Researcher: The target is a bacterial ester cyclase: MGDVMDTSKAVIQRFNREVIENGDMAAFAELVAPDFVNHSAPPGVSPGPDGFAGFFTGMLHPALSDIRVHIHEQIEENGKVVTRKTIEATHTGAFFGQPASGKRIAIHAMDIVVVRDGKYAEHWSCADLYGALAQIRAA

The starting design is a 68-residue minibinder: GFSPEDRELLREARATVRRNLPRFIANAFGSEEAFDRFMEDAVRRFRPLGSPEAVAEAIQHELLSAFL

Computed backbone of the complex, before any changes:
Amino acid sequence: MGDVMDTSKAVIQRFNREVIENGDMAAFAELVAPDFVNHSAPPGVSPGPDGFAGFFTGMLHPALSDIRVHIHEQIEENGKVVTRKTIEATHTGAFFGQPASGKRIAIHAMDIVVVRDGKYAEHWSCADLYGALAQIRAA
Amino acid sequence: GFSPEDRELLREARATVRRNLPRFIANAFGSEEAFDRFMEDAVRRFRPLGSPEAVAEAIQHELLSAFL
Repeated sequence: MGDVMDTSKAVIQRFNREVIENGDMAAFAELVAPDFVNHSAPPGVSPGPDGFAGFFTGMLHPALSDIRVHIHEQIEENGKVVTRKTIEATHTGAFFGQPASGKRIAIHAMDIVVVRDGKYAEHWSCADLYGALAQIRAA
Repeated sequence: GFSPEDRELLREARATVRRNLPRFIANAFGSEEAFDRFMEDAVRRFRPLGSPEAVAEAIQHELLSAFL
């Protein structure tokens, strides 16, 4: 159990580096299970891999560059890994309706991930996007 | 159903979300019908915020915070 959870933390760290920081969608295809479910997806948003990929390719990476993910802690209980992190980035494209500002911003986030057979199987998340928006709007 | 006031709120909020997130909507929703249904339900939940701008902002926050 401990070795599986250590592997789970490593898979999540790899996802945050290769997919979120680097925009590597081949790594996405390797790290996300075909039956993956995003439990936080709103009704009508595809909860599977396509909706998850669509966020990165359609929103995050077009808006933000030089992305650095700072993982502050990871906590495991009952097969779930909670990751508390800050996503630091330069605002170089349209984001949340705001035209590119060039500002360095920080998005504070927590997610919960179940890794099964070395791949993301289940995901919940919350991110402080109002905080990021306030940073963009600040004088 | 929507009152005339709520229909106007929906129209304005939907236009804003489409303008701001066209690629995300195309990539992440299964159909235009699914997006329209989501927007109707979301406007019902967020209409107490009172303005189309506040409603559209809350909807975008909900959509985008679910993936990080």

How does it sit?

Modeller: Binder helix 4 runs past target F96 and Y130, and the chain ends against target strands, with binder L68 among F55, L60, I87, I107 and A127. Binder helix 2 lies along target G54 to G58. All structures and outcomes here are computed, with no experimental measurement behind them.

Researcher: Would you expect E62Q to destabilise the complex?

Modeller: No, predicted stability stays about the same. Either side chain on helix 4 only grazes target P42, so the charge seems dispensable.

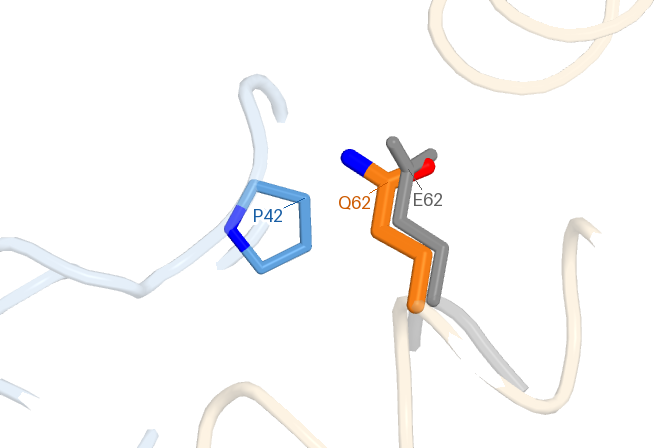
E62Q beside target P42, with the old side chain gray, the new orange and target residues blue. Here and below, any dashes link polar atoms that lie close in one sampled model; a bond that most other predictions lack is treated as absent in the text.

Researcher: Could H61S with A66T cost the binder some grip?

Modeller: No, the modelled grip holds. Binder S61 loses histidine's hydrogen bonds to the target backbone at A127 and L129. Binder T66 loses a bond to target S125 but gains one to S40, perhaps compensating.

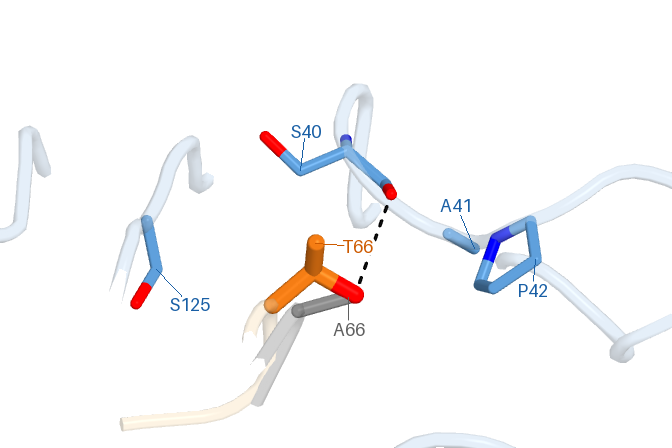
A66T near target S40, P42 and S125.

Researcher: What do A28H and A34L do to the strength of the complex?

Modeller: Nothing notable is predicted. Binder H28 adds contacts with target V45, G51 and F55, while position 34 leaves G44 and binder N27 lets go of G54 and T57. Gains and losses may cancel.

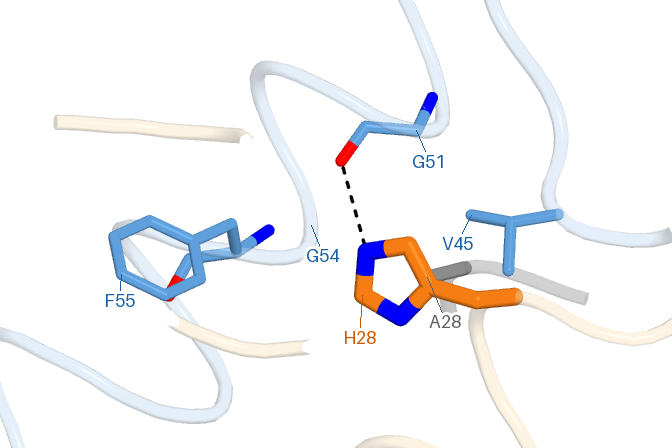
A28H near target V45, G51 and F55.

Researcher: Would F38L be considered affinity-maturing?

Modeller: No, computed affinity stays flat. Leucine on helix 3 rests against target P42 as phenylalanine does, so a ring seems unnecessary.

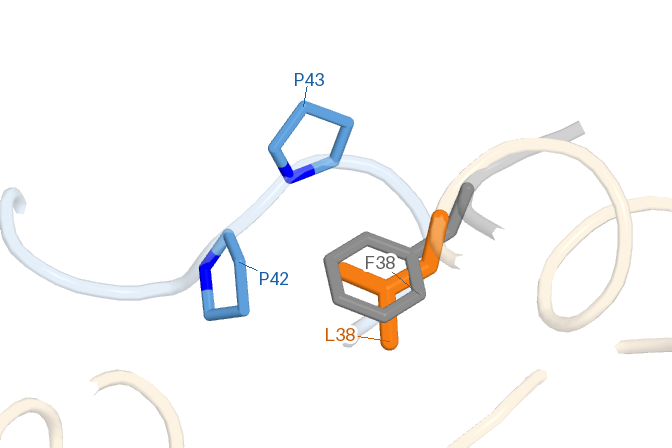
F38L beside target P42 and P43.

Researcher: Is the F67S variant a stronger binder?

Modeller: No, it is predicted to be weaker. Serine, at the end of helix 4, bonds to target N38 and still meets F52 and F55, but loses V45. A small polar group probably fills this hydrophobic site poorly.

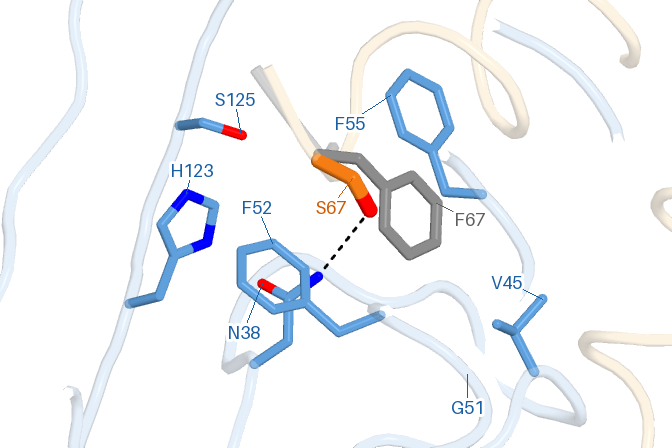
F67S among target N38, V45, F52 and F55.

Researcher: Is binding better after L21F with F38L, or not?

Modeller: Not. It is much worse in the prediction. Binder F21, in a loop, presses against target M59, which leucine only brushes, and nearby binder N20, R23 and N27 lose contacts. Since F38L alone is neutral, suspicion falls on the bulk at 21.

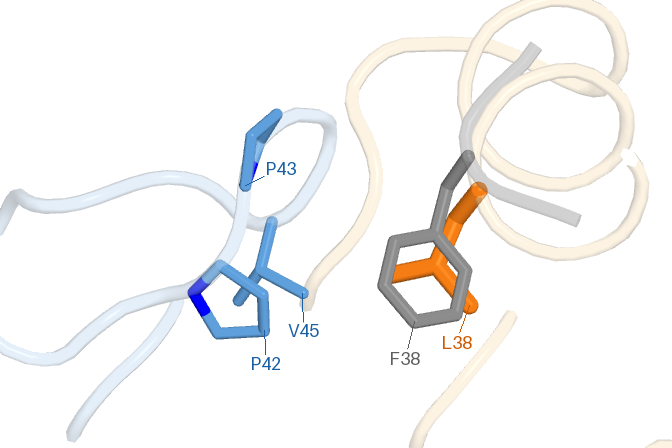
F38L near target P42, P43 and V45.

Researcher: Would you expect A66P to destabilise the complex?

Modeller: No, the complex is likely stabilised, and this becomes the baseline. Proline keeps alanine's contacts with target N38 and S40 but drops the bond to S125, while binder S65 switches its backbone bond from S125 to A127. The contacts don't explain the gain; proline may stiffen the end of helix 4 in a useful shape.

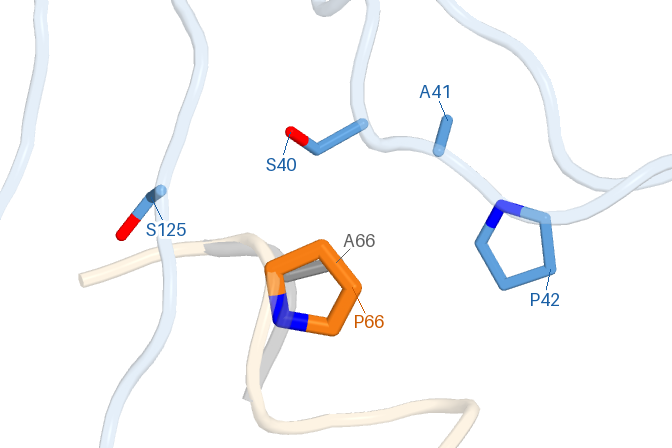
A66P near target S40, P42 and S125.

Researcher: Could E62L with F67A cost the binder some grip?

Modeller: Yes, the predicted grip loosens greatly. Position 62 stays peripheral, and binder A67 still meets target F52 and F55, with far less surface. Losing the ring is the likelier cause, given F67S, though neither replacement is isolated.

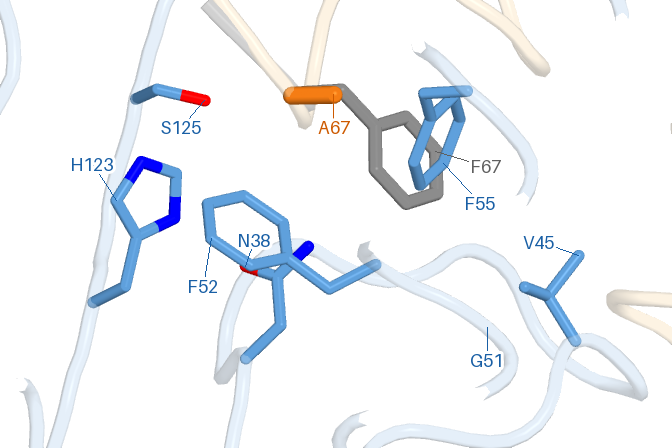
F67A among target V45, F52 and F55.

Researcher: What do F29Y and L64E do to the strength of the complex?

Modeller: They weaken it greatly in the model. Binder Y29, in a loop, adds a bond to target P43's backbone. Binder E64 loses target F55 and puts a charge beside M59 and F96, which is probably costly, though either replacement could contribute.

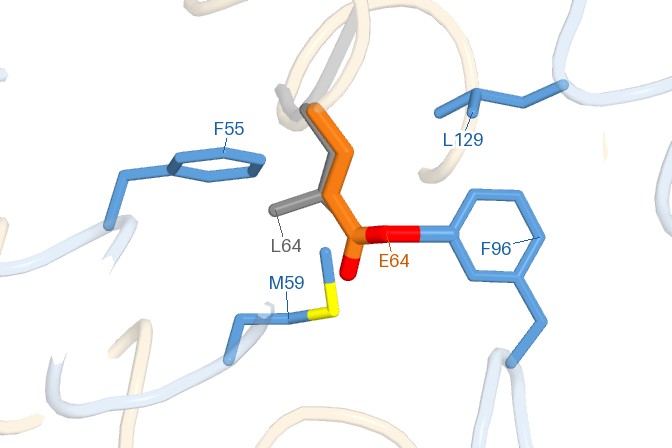
L64E among target F55, M59 and F96.

Researcher: Would A28T with H61Q be considered affinity-maturing?

Modeller: Yes, predicted affinity improves, and both join A66P in the baseline. Binder Q61 gives up target F96 but bonds to the backbone of A127, L129 and Y130, where the baseline's histidine bonds only to L129. Binder T28 keeps its backbone bond to target S46 and adds contact with G51. Glutamine's flexible amide plausibly suits that backbone, but the credit can't be divided.

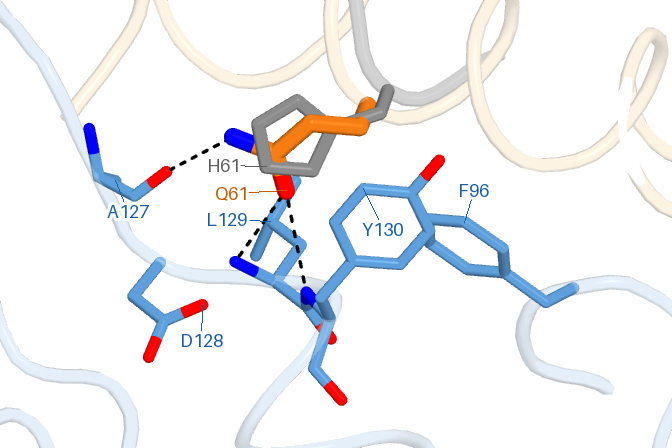
H61Q beside target A127, L129 and Y130.

Researcher: Is the variant with Q60R and L63T a stronger binder?

Modeller: No, it is predicted to be far weaker, and its placement is too uncertain to read contacts from. In the baseline, binder Q60 lies against target F96, while L63 skims P42 and V45. The cause remains unclear.

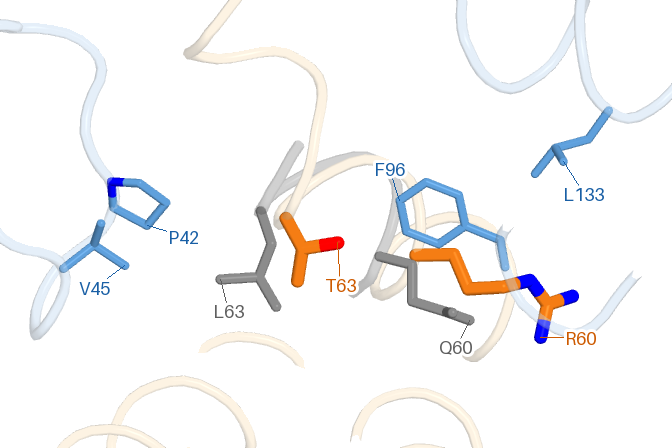
Q60R and L63T with target P42, V45 and F96.

Researcher: Is binding better after F24E with P66D, or not?

Modeller: Not. Computed binding is much worse. Binder E24, on helix 2, loses phenylalanine's contact with target F55, while D66 keeps proline's partners. Charge beside target M59 and the loss of proline's rigidity could both hurt.

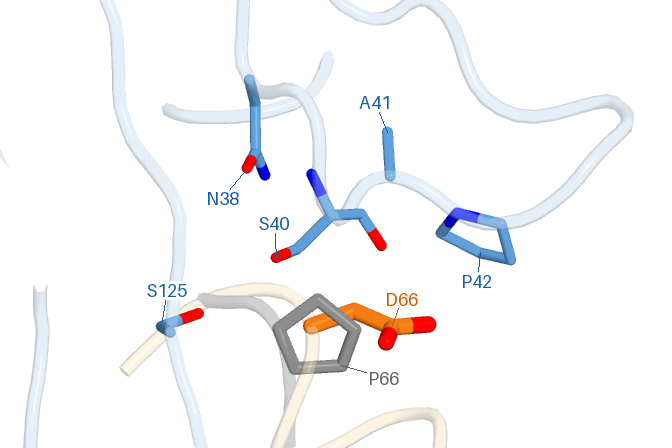
P66D near target N38, S40, P42 and S125.

Researcher: Would you expect F29Y with L64A to destabilise the complex?

Modeller: Yes, it is likely destabilised by a wide margin. Binder A64 retains target F96 but loses F55, M59 and L129, probably leaving a gap. Binder Y29 again bonds to target P43 and may share the blame.

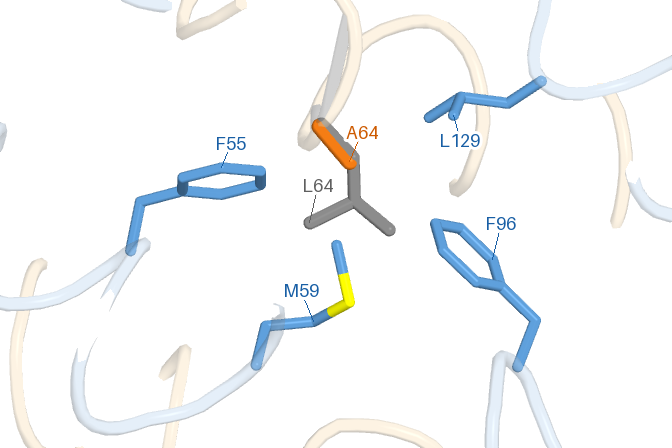
L64A among target F55, M59, F96 and L129.

Researcher: Could Q60K cost the binder some grip?

Modeller: Yes, the modelled grip loosens. Lysine keeps contact with target F96 and adds a bond to its backbone, but binder L64 loses F96 and F67 loses V45. Those hydrophobic contacts may be worth more, and positive charge may suit this spot poorly, as Q60R also suggests.

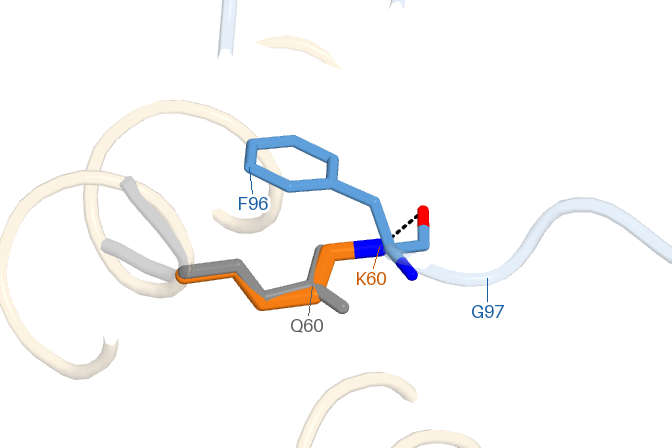
Q60K beside target F96 and G97.

Researcher: What do F29Y and F67Y do to the strength of the complex?

Modeller: They are predicted to weaken it greatly. Binder Y67 trades target V45 for P42 and loses its backbone bond to S125, so the hydroxyl may fit badly. Binder Y29 bonds to target P43 as before; every variant carrying it fares much worse, but it never appears alone.

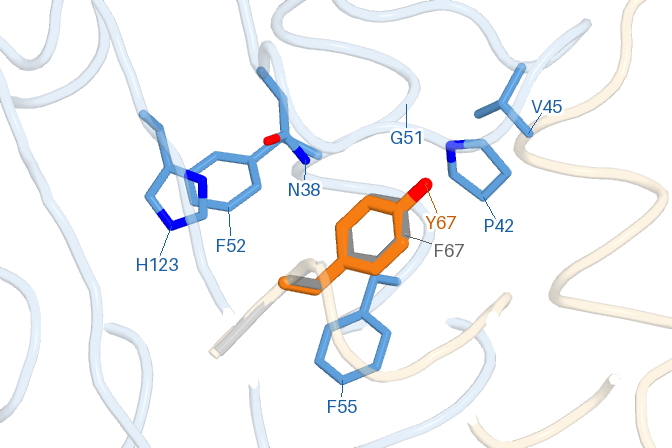
F67Y among target P42, V45, F52 and F55.

Researcher: Would N27Y with A34L be considered affinity-maturing?

Modeller: No, expected affinity stays flat. Binder Y27 exchanges a bond to target G54's backbone for contact along G54, T57 and G58, and binder L34 settles against G44. It looks like an even trade.

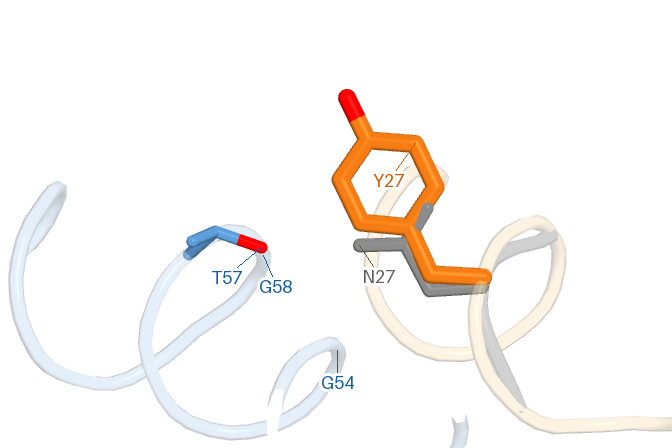
N27Y along target G54, T57 and G58.

Researcher: Is the variant with L21Y and L63F a stronger binder?

Modeller: No, it is far weaker in the prediction. Binder Y21 reaches target M59 and bonds to F96's backbone, but binder L64 loses F96, and F63 hardly engages the target. As with L21F, a ring at 21 may crowd the interface, though L63F could contribute.

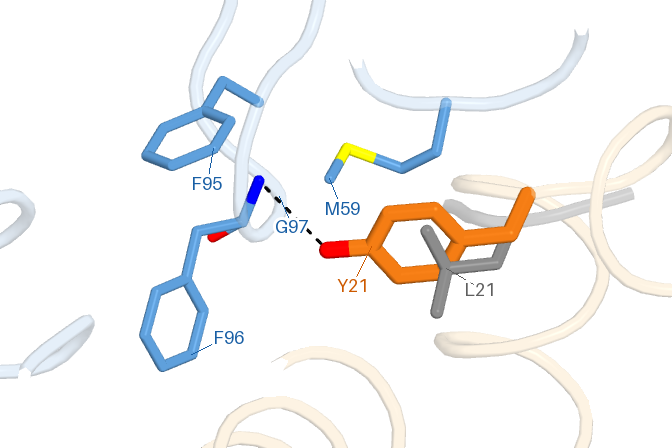
L21Y near target M59, F95 and F96.

Researcher: Is binding better after N20V with R23Y, or not?

Modeller: Not. Predicted binding is worse. Binder V20, on helix 1, moves against target G97, while Y23 keeps G58 but loses arginine's bond to T57's backbone. That loss may matter, though the two effects can't be separated.

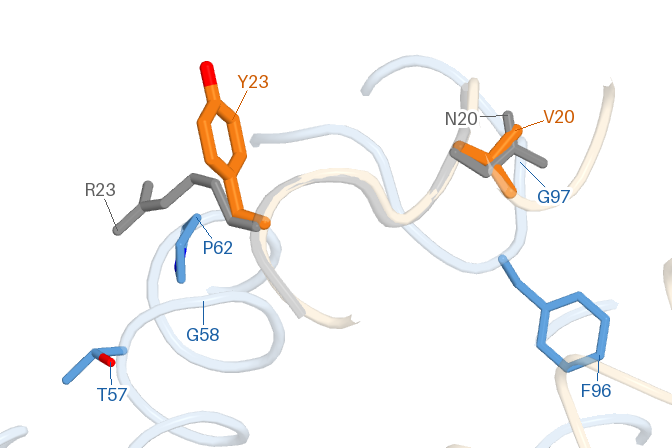
N20V and R23Y near target T57, G58 and G97.

Researcher: Would you expect Q61L with L64Y to destabilise the complex?

Modeller: Yes, it is likely destabilised severely. Binder L61 adds target F96 and L133, and Y64 adds L60 and F95, but leucine's side chain cannot make glutamine's hydrogen bonds. Unpaired backbone groups or crowding by tyrosine could outweigh the extra contact.

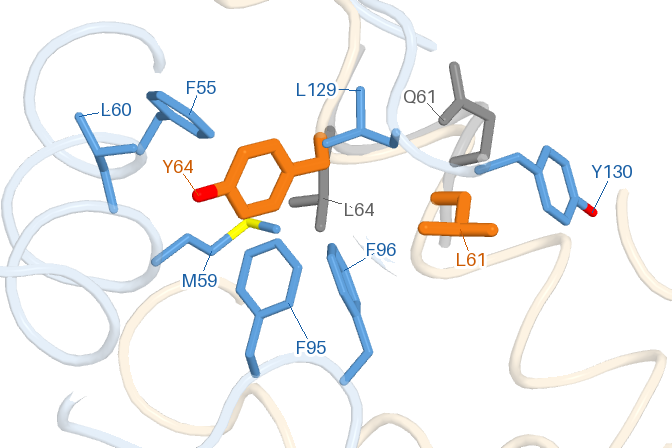
Q61L and L64Y among target F55, F96, L129 and Y130.

Researcher: Which design comes out best overall?

Modeller: The one carrying A28T, H61Q and A66P. It is predicted to bind far better than the start, with a confidently modelled interface: GFSPEDRELLREARATVRRNLPRFIANTFGSEEAFDRFMEDAVRRFRPLGSPEAVAEAIQQELLSPFL

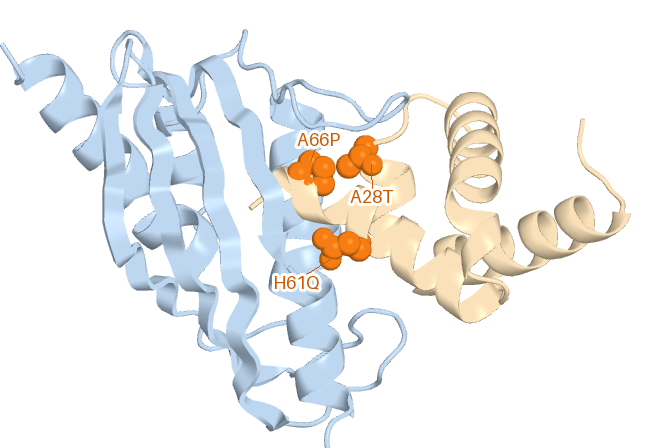
The final complex, target pale blue and binder pale orange, with changed side chains as orange spheres.

Researcher: What does this target want from a binder?

Modeller: The predictions favor hydrophobic side chains of the right size at binder F24, L64 and F67, around target F55, with P66 shaping the end of helix 4. They favor Q61 bonding to the target backbone at A127, L129 and Y130, together with T28 beside G51, and keeping R23, F29 and Q60. Binder L68 and the salt bridge from E57 to target R137 also support the interface, though neither is varied. Positions 27, 34, 38 and 62 look more tolerant.

The predictions argue against shrinking 67 and placing positive charge at 60. From paired replacements, they also caution against rings at 21, charge at 24, tyrosine at 29 or 67, a smaller, larger or charged residue at 64, and changes at 63. An extra hydrogen bond seems rarely to repay disturbed hydrophobic packing.